# A nanobody against ribosomal protein uS8

A loop methionine, with a valine on one side and a histidine on the other, marks this site on small ribosomal subunit protein uS8 from Nitrosomonas eutropha. The binder is a 124-residue nanobody (VHH). All structures, and the effect of every edit, are inferred from computation rather than measured.

Target: MCMTDPIADMLTRIRNAQAAEKKEVKIPSSKLKKAILKILKDEGYIESYQEIVSDGKLSVDICLKYFNGGPVISSLTRISKPGLRRYSSRNNLPKVMHGLGIAIVSTSKGVMTERSARAGGVGGELLCIVA

Starting design: QVQLVESGGGLVQPGGSLRLSCAASGFTFGHMHMNWVRQPPGKGLEWVSAITDDRGKTYYADSVEGRFTIIRDNDKKMVYLQMTSLKTEDTAVYYCARVQFLYYGGKLQPGPPEGQGTQVTVSS

Co-folded model of the target and the binder:
């Protein structure tokens, strides 16, 4: 009921789980969360994710990725929020330090990286930055 | 408490070289991407270079590509910036920082400085 930004909640839970060196973290499922998690998996930031039923509700188990004893994800930043949406045209999509990180963008063609959105000629809502 | 201490700055002539050092403590250094940012006189922060954690990839702003080299030593918890072919436009306070992002002014900006910085002045 009181969840005002479910995406920010997911990112915070991932961040906290990594700080506690946990292997997995479970979150409530949604289409947008799964779309973001697919990008994180495809870009190598997490090992995997799987939708499951937990206590009669759909959840996602996220398997976190570590390398040399530390989390692969170094930084997670929420950009657009329900109270203050942030959009970018195709020409203004940010490049995150020449490719060190990625921006995840919600576009008319789906949720994708800024690189994919630029190649596809679309802009959209800046959801988050990952590095 | 996170501490990043920059050193190695100074006055140098155009075409000269300097090596900046950054000593890190208070966090798990080998698991963080690190970067150098600079603040030219009277201007905002400008990203210079970044280096990934143990994966060893380096990234450079177009203005310094080919002239600057970022290096890290995880055993000593140090980050270095080797600068060559310095130009008057390189004059700035240089900060070492963990890679972080802020969004303001319609742009993605580097995170705030975490140390005092080291002054580099390139002047003939």
């Amino acid at each position: 009921m009181c969840m005002t930004d479910p995406i920010a909640d997911m990112l915070t839970r991932i961040r906290n789980a990594q700080a506690a060196e946990k292997k997995e973290v479970k979150i409530p499922s949604s289409k947008l969360k799964k779309a973001i998690l697919k990008i994180l998996k495809d870009e190598g930031y997490i090992e995997s994710y799987q939708e499951i039923v937990s206590d009669g509700k759909l959840s996602v188990d996220i398997c976190l990725k570590y390398f040399n004893g530390g989390p692969v994800i170094s930084s997670l930043t929420r950009i657009s929020k329900p109270g203050l949406r942030r959009y970018s045209s195709r020409n203004n999509l940010p490049k995150v330090m020449h490719g060190l990180g990625i921006a995840i963008v919600s576009t008319s063609k789906g949720v994708m990286t800024e690189r994919s959105a630029r190649a596809g000629g679309v802009g959209g809502e800046l959801l988050c930055i990952v590095a | 408490q996170v501490q990043l201490v920059e050193s190695g700055g100074g006055l140098v002539q155009p075409g000269g070289s300097l090596r900046l050092s950054c000593a890190a403590s208070g966090f798990t250094f080998g698991h963080m991407h690190m970067n150098w940012v600079r603040q030219p006189p009277g201007k905002g922060l400008e990203w210079v270079s970044a280096i990934t954690d143990d994966r060893g990839k380096t990234y450079y702003a177009d203005s310094v590509e080919g002239r600057f080299t970022i290096i890290r030593d995880n055993d000593k918890k140090m980050v270095y910036l080797q600068m060559t072919s310095l130009k008057t436009e390189d004059t700035a306070v240089y900060y070492c920082a963990r890679v972080q992002f802020l969004y303001y002014g319609g742009k993605l900006q580097p995170g705030p400085p975490e140390g005092q910085g080291t002054q580099v002045t390139v002047s003939s």

Numbering is sequential along each chain and follows no antibody scheme. The methionine is target M97.

## CDR3 and the target's strands

Trial 1, L102I with Y103I: a large predicted regression from the starting design. Binder Y103 lies against target I79, R86 and L126, while its neighbour L102 has no steady partner. The variant cannot be placed reliably on the target. Loss of the aromatic ring is a plausible cause, though the two edits are not separated.

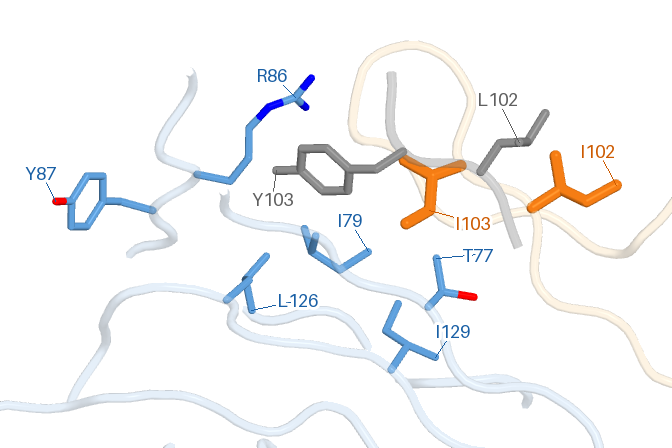
L102I and Y103I near target I79, R86 and L126, with old side chains gray, new ones orange and target residues blue. Here and below, any dashes link polar atoms that lie close in one sampled model; a bond that most other predictions lack is treated as absent in the text.

Trial 2: the F101M interface is likely far worse than the starting one. Binder F101 sits among target V96, M97, I129 and A131, and with methionine no convincing complex forms. Hydrophobicity alone seems insufficient here, perhaps because a flexible chain cannot replace a broad, rigid ring.

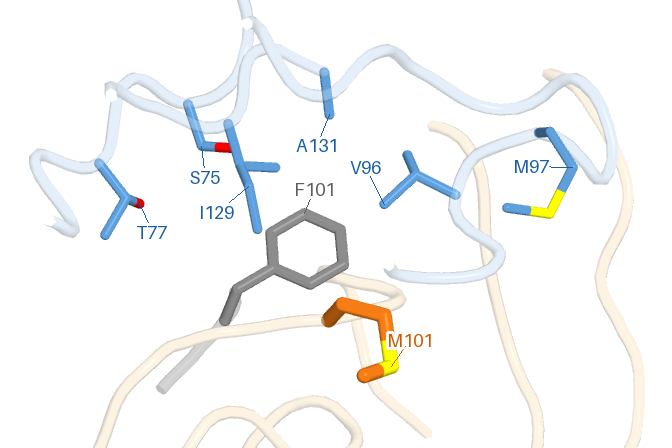
F101M beside target V96, M97, I129 and A131.

## CDR1, CDR2 and the target's F67 loop

Trial 3: H31L with H33Y seems to hurt badly. In CDR1, H31 rests on target G69, G70 and P71, and H33 on target S74, L100 and A131. With both histidines replaced, the binding mode is uncertain. Tyrosine may be too long or leucine the wrong shape.

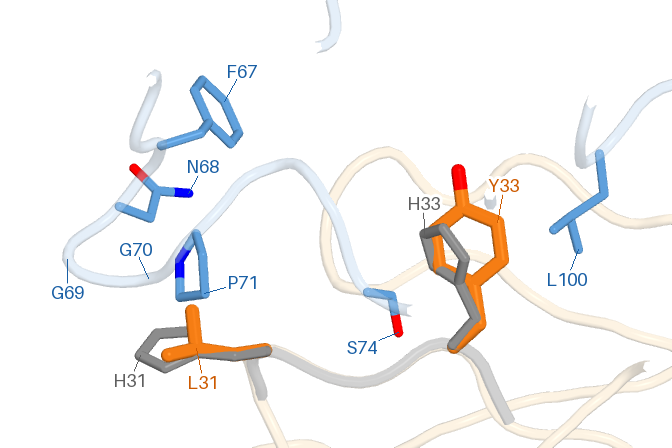
H31L and H33Y overlaid on the earlier pose, near target P71, S74 and L100.

Trial 4: with D54L, the binder is predicted to grip better. In CDR2, D54 touches target F67 and hydrogen-bonds to target N68, whereas leucine simply lies against N68. The gain comes despite a lost hydrogen bond, so the contacts do not readily explain it. Leucine may avoid the cost of partly burying a charge. D54L carries forward.

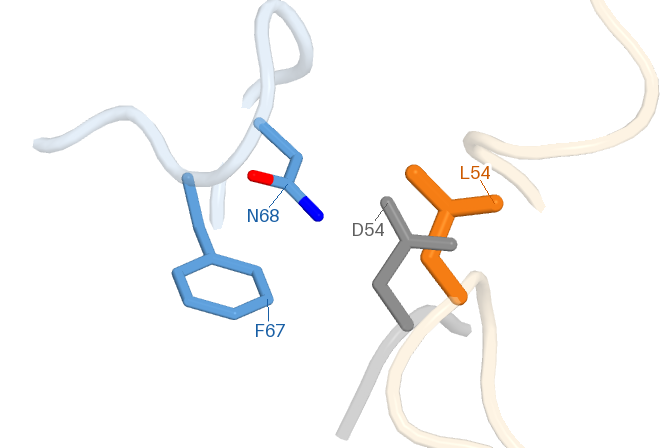
D54L beside target F67 and N68.

## CDR3 and the base of CDR2

Trial 5: Y103G is likely a major setback from the best design so far. Glycine removes the side chain that covers target I79, R86 and L126, and no dependable placement remains. This single edit shows that the position matters, probably through packing and perhaps also through loop stiffness.

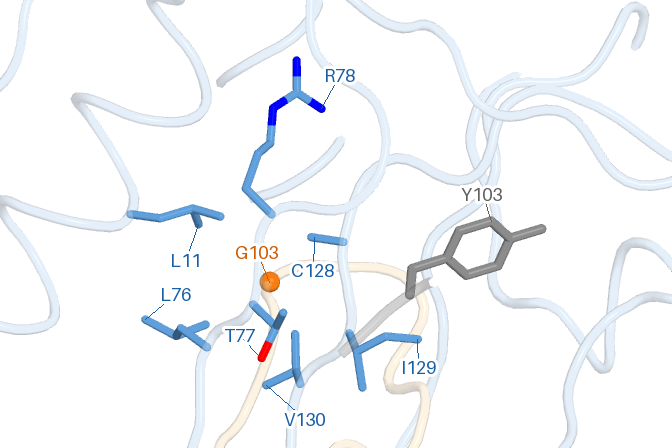
Y103G overlaid on the earlier pose, with target T77, R78 and I129.

Trial 6: in the presence of A50E, predicted binding is greatly diminished. Binder A50, at the base of CDR2, only grazes target M97 and L100. Glutamate leaves the complex unresolved, plausibly because it pushes bulk and charge toward two nonpolar side chains.

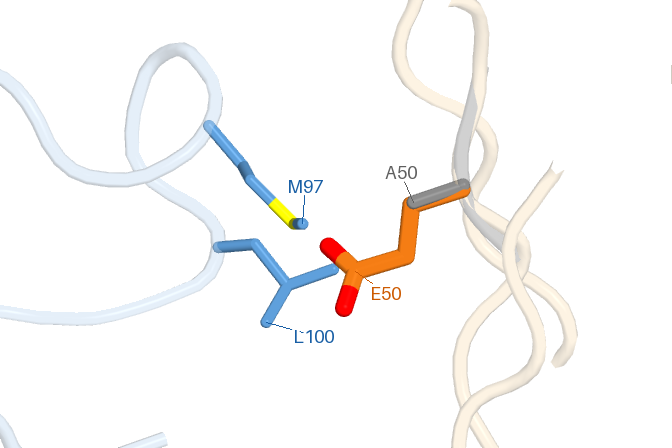
A50E overlaid on the earlier pose, near target M97 and L100.

Trial 7, Y104E with G111S: a large predicted improvement on the best design so far. Neither original CDR3 residue has a steady contact. Now E104 brushes target R86, suggesting charge attraction, and S111 brushes target M97.

Elsewhere, the backbone of binder H31 gains a hydrogen bond to target S74, binder R55 gains one to the backbone of target V72, and binder F101 reaches target T77. H31 leaves target G69. The whole nanobody may be settling differently, and neither edit can take sole credit. Both carry forward.

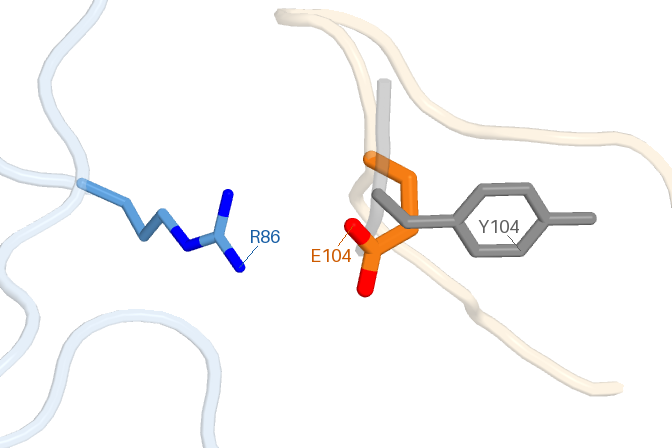
Y104E beside target R86.

## Along CDR2

Trial 8: the D53S interface is likely better than that of the best design so far. Binder D53 skims target P71 and S74, and serine keeps only the light S74 contact. The backbone of binder H33 now hydrogen-bonds to S74, binder L54 shifts from target N68 onto F67 and G70, and binder R55 loses its bond to target V72. A smaller, neutral residue may let the loops seat more comfortably. D53S carries forward.

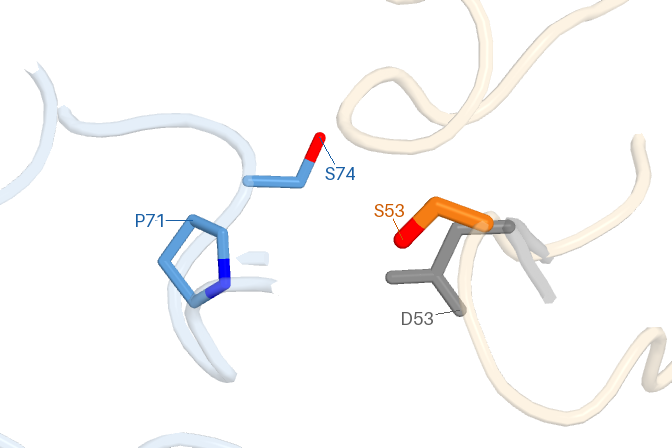
D53S beside target P71 and S74.

Trial 9: R55W with Y59I seems to make little difference. Tryptophan meets target F67 as arginine does. Isoleucine keeps target H98 and L100 while trading G99 for M97. Binder H33 moves from target L100 to M97 and binder K57 reaches L100, but binder W47 loses M97 and binder T52 loses L100. These gains and losses may cancel. Neither edit is kept.

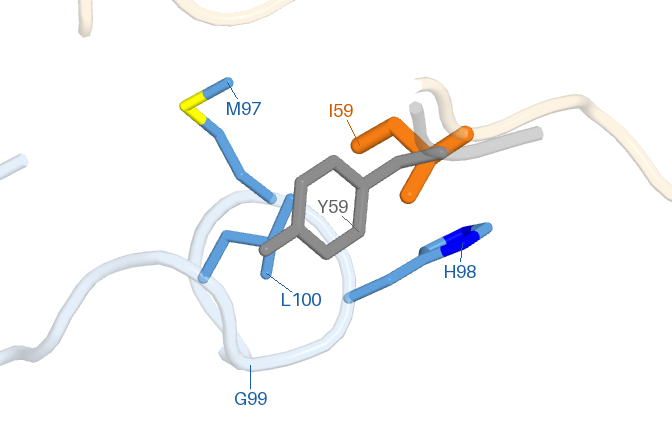
Y59I beside target M97, H98, G99 and L100.

## The patch around target M97

Trial 10: with R55Y and F101D, the binder is predicted to grip far worse. Binder R55 lies on target F67, and binder F101 on target T77, V96, M97, I129 and A131. The variant finds no reliable fit. Aspartate in that largely nonpolar patch is the likelier culprit, although R55Y is not tested alone.

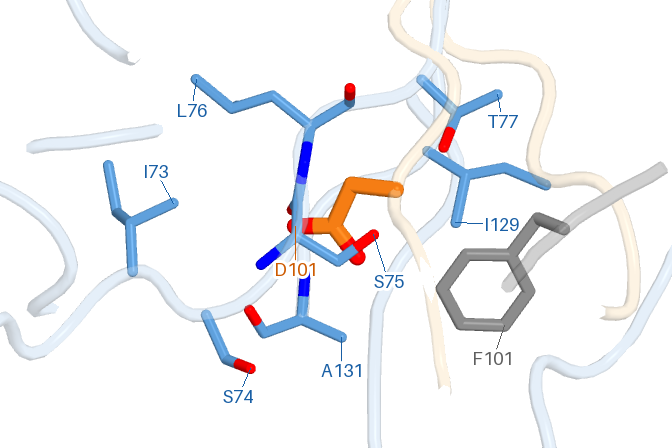
F101D overlaid on the earlier pose, near target T77, I129 and A131.

Trial 11: V99S is likely a severe setback. Binder V99, early in CDR3, presses against target M97, and serine leaves the binder's position uncertain. The methionine probably needs a snug nonpolar partner, which a small hydroxyl side chain cannot supply.

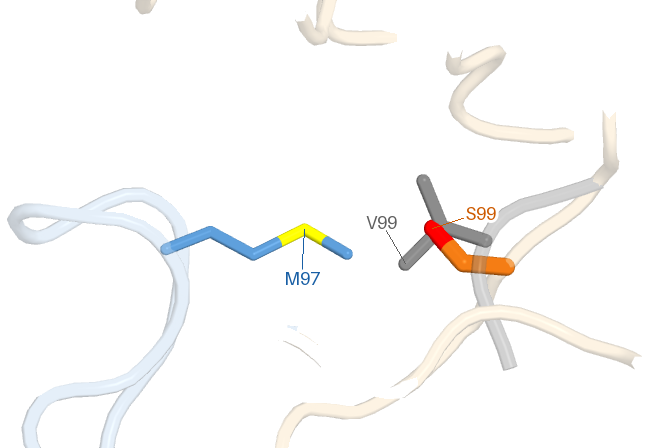
V99S overlaid on the earlier pose, beside target M97.

## Contacts across the three CDRs

Trial 12: in the presence of H33D and L54N, modelled binding falls sharply. Binder H33 contacts target S74, L100 and A131, while binder L54 covers target F67, G70 and V72. No trustworthy arrangement survives. Both edits raise polarity against mostly nonpolar surfaces, so either could be responsible.

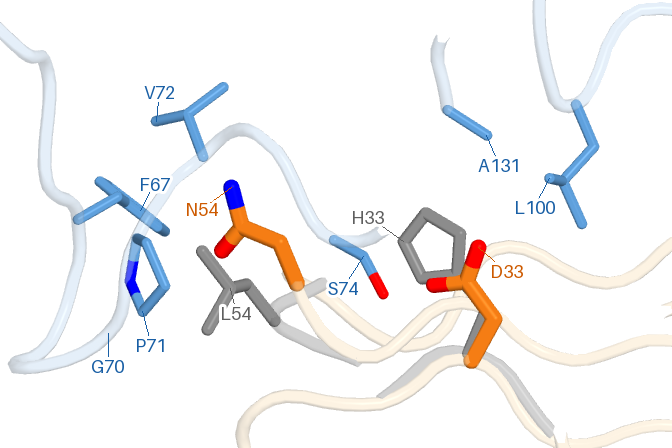
H33D and L54N overlaid on the earlier pose, near target F67, V72, S74 and L100.

Trial 13, L108A: a large predicted regression. In CDR3, L108 reaches target P94, V96 and I129. The alanine variant has no well-defined placement, presumably because one methyl group cannot span this hydrophobic surface.

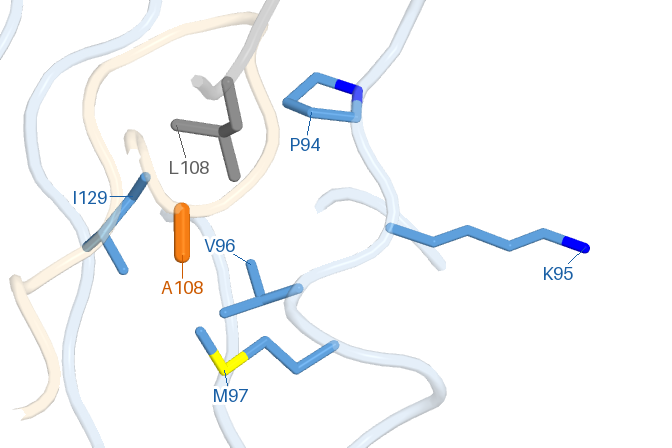
L108A overlaid on the earlier pose, near target P94, V96 and I129.

Trial 14: the H33S interface is likely far worse than that of the best design so far. Serine could in principle keep the backbone hydrogen bond to target S74, yet no credible complex emerges. The histidine ring's fit against target S74, L100 and A131 therefore appears important, consistent with the paired trials containing tyrosine and aspartate.

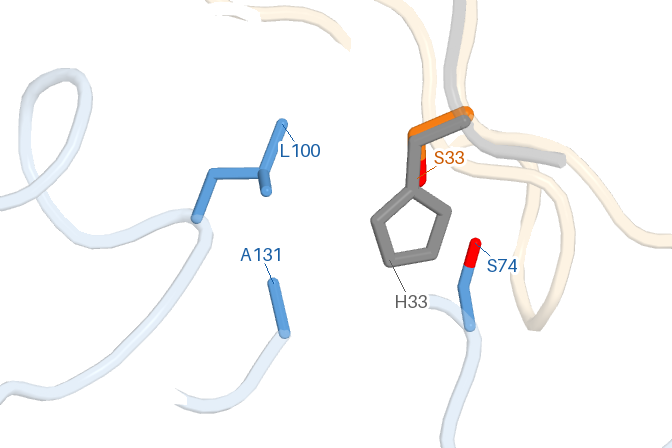
H33S overlaid on the earlier pose, near target S74, L100 and A131.

Trial 15: Y103F is likely a wash. Phenylalanine retains target I79, R86 and L126, and its backbone adds a hydrogen bond to R86. Set beside the glycine and isoleucine variants, this suggests that the ring matters and the hydroxyl is dispensable. The binder keeps Y103.

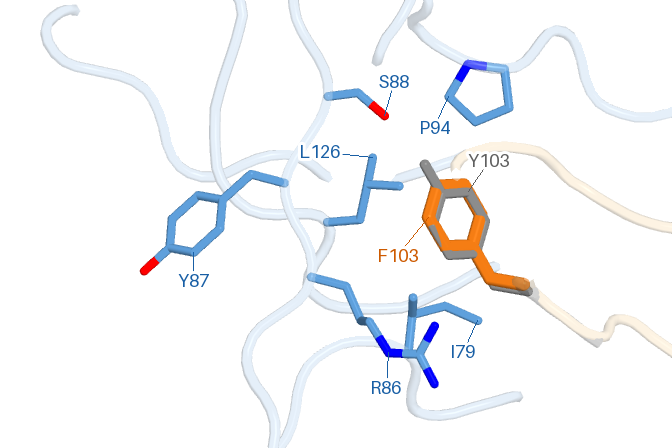
Y103F beside target I79, R86 and L126.

## Around target M97 and L100

Trial 16: with N35Q and V99Q, the expected grip is far weaker. Binder position 35 only grazes target M97, before and after. Binder Q99 keeps M97 and adds target L100, but binder F101 loses M97, and the backbone of binder Y60 loses its hydrogen bond to target H98. The longer polar side chains may disturb nearby packing, though their separate effects are unknown.

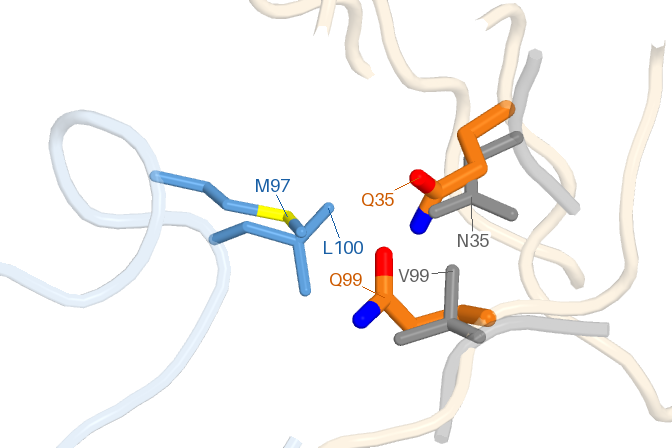
N35Q and V99Q beside target M97 and L100.

Trial 17: F101Y seems to hurt greatly. The ring still meets target V96, M97, I129 and A131, and tyrosine hydrogen-bonds to the backbone of target L100. However, it loses target T77, binder Y59 leaves target G99, and binder Y60 loses its bond to target H98. Accommodating the hydroxyl probably costs more than the new bond returns.

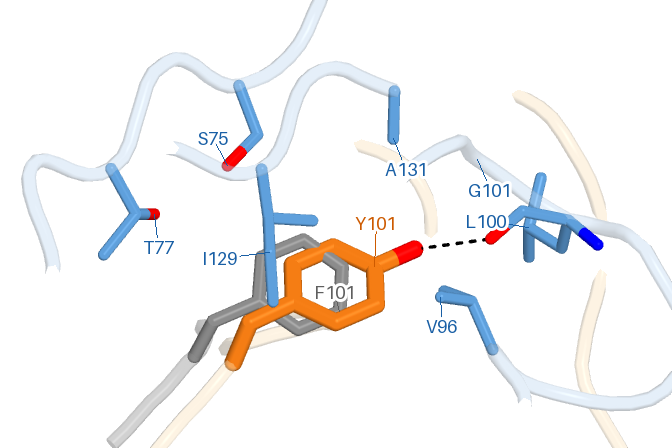
F101Y among target T77, V96, L100, I129 and A131.

Trial 18: in the presence of T52Y, predicted binding is much diminished. Binder T52 sits against target L100, and with tyrosine the nanobody has no clear position on the target. There is probably too little room for a large ring at this point in CDR2.

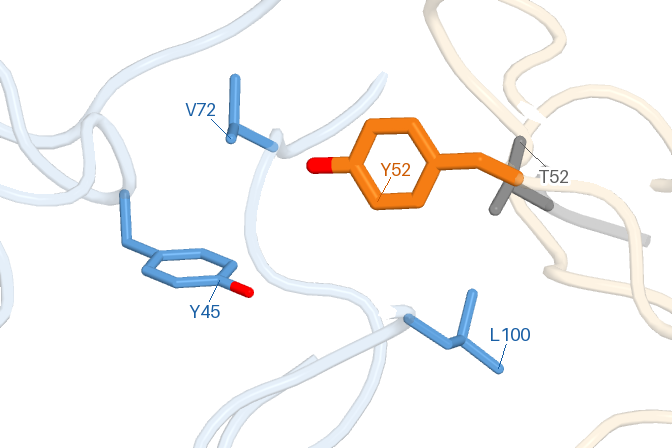
T52Y overlaid on the earlier pose, near target Y45, V72 and L100.

## The whole interface

The best design overall is that of trial 8. It carries D53S, D54L, Y104E and G111S, ranks far above the start, and has a confidently predicted interface.

Final design: QVQLVESGGGLVQPGGSLRLSCAASGFTFGHMHMNWVRQPPGKGLEWVSAITSLRGKTYYADSVEGRFTIIRDNDKKMVYLQMTSLKTEDTAVYYCARVQFLYEGGKLQPSPPEGQGTQVTVSS

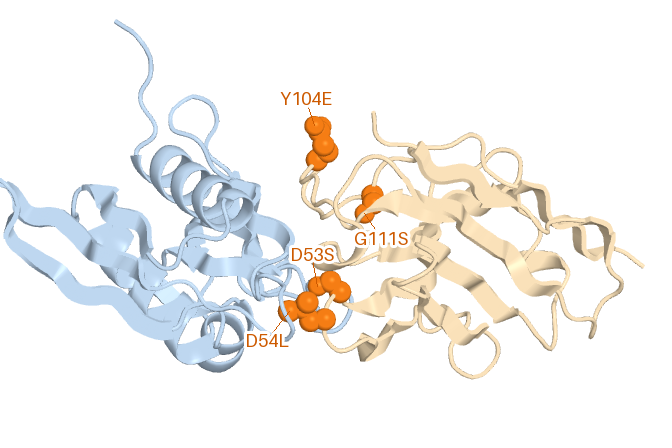
The final complex, with the target pale blue, the binder pale orange and side chains that differ from the start as orange spheres.

The predictions favor closely fitted nonpolar side chains around target V96, M97 and I129, supplied by binder V99, F101 and L108. Position 101 is particularly selective, accepting neither methionine nor tyrosine. Binder position 103 appears to need an aromatic ring over target I79, R86 and L126, with tyrosine and phenylalanine serving about equally. Histidine is favored at binder position 33, against target S74, L100 and A131.

Toward the edges, the predictions favor serine and leucine over aspartate at binder positions 53 and 54, along with binder E104 and S111 as a pair. Binder positions 55 and 59 tolerate tryptophan and isoleucine together. The changes to avoid are shrinking the main packing residues, bringing charge or polarity into the patch around target M97, and crowding target L100 from binder positions 50 and 52.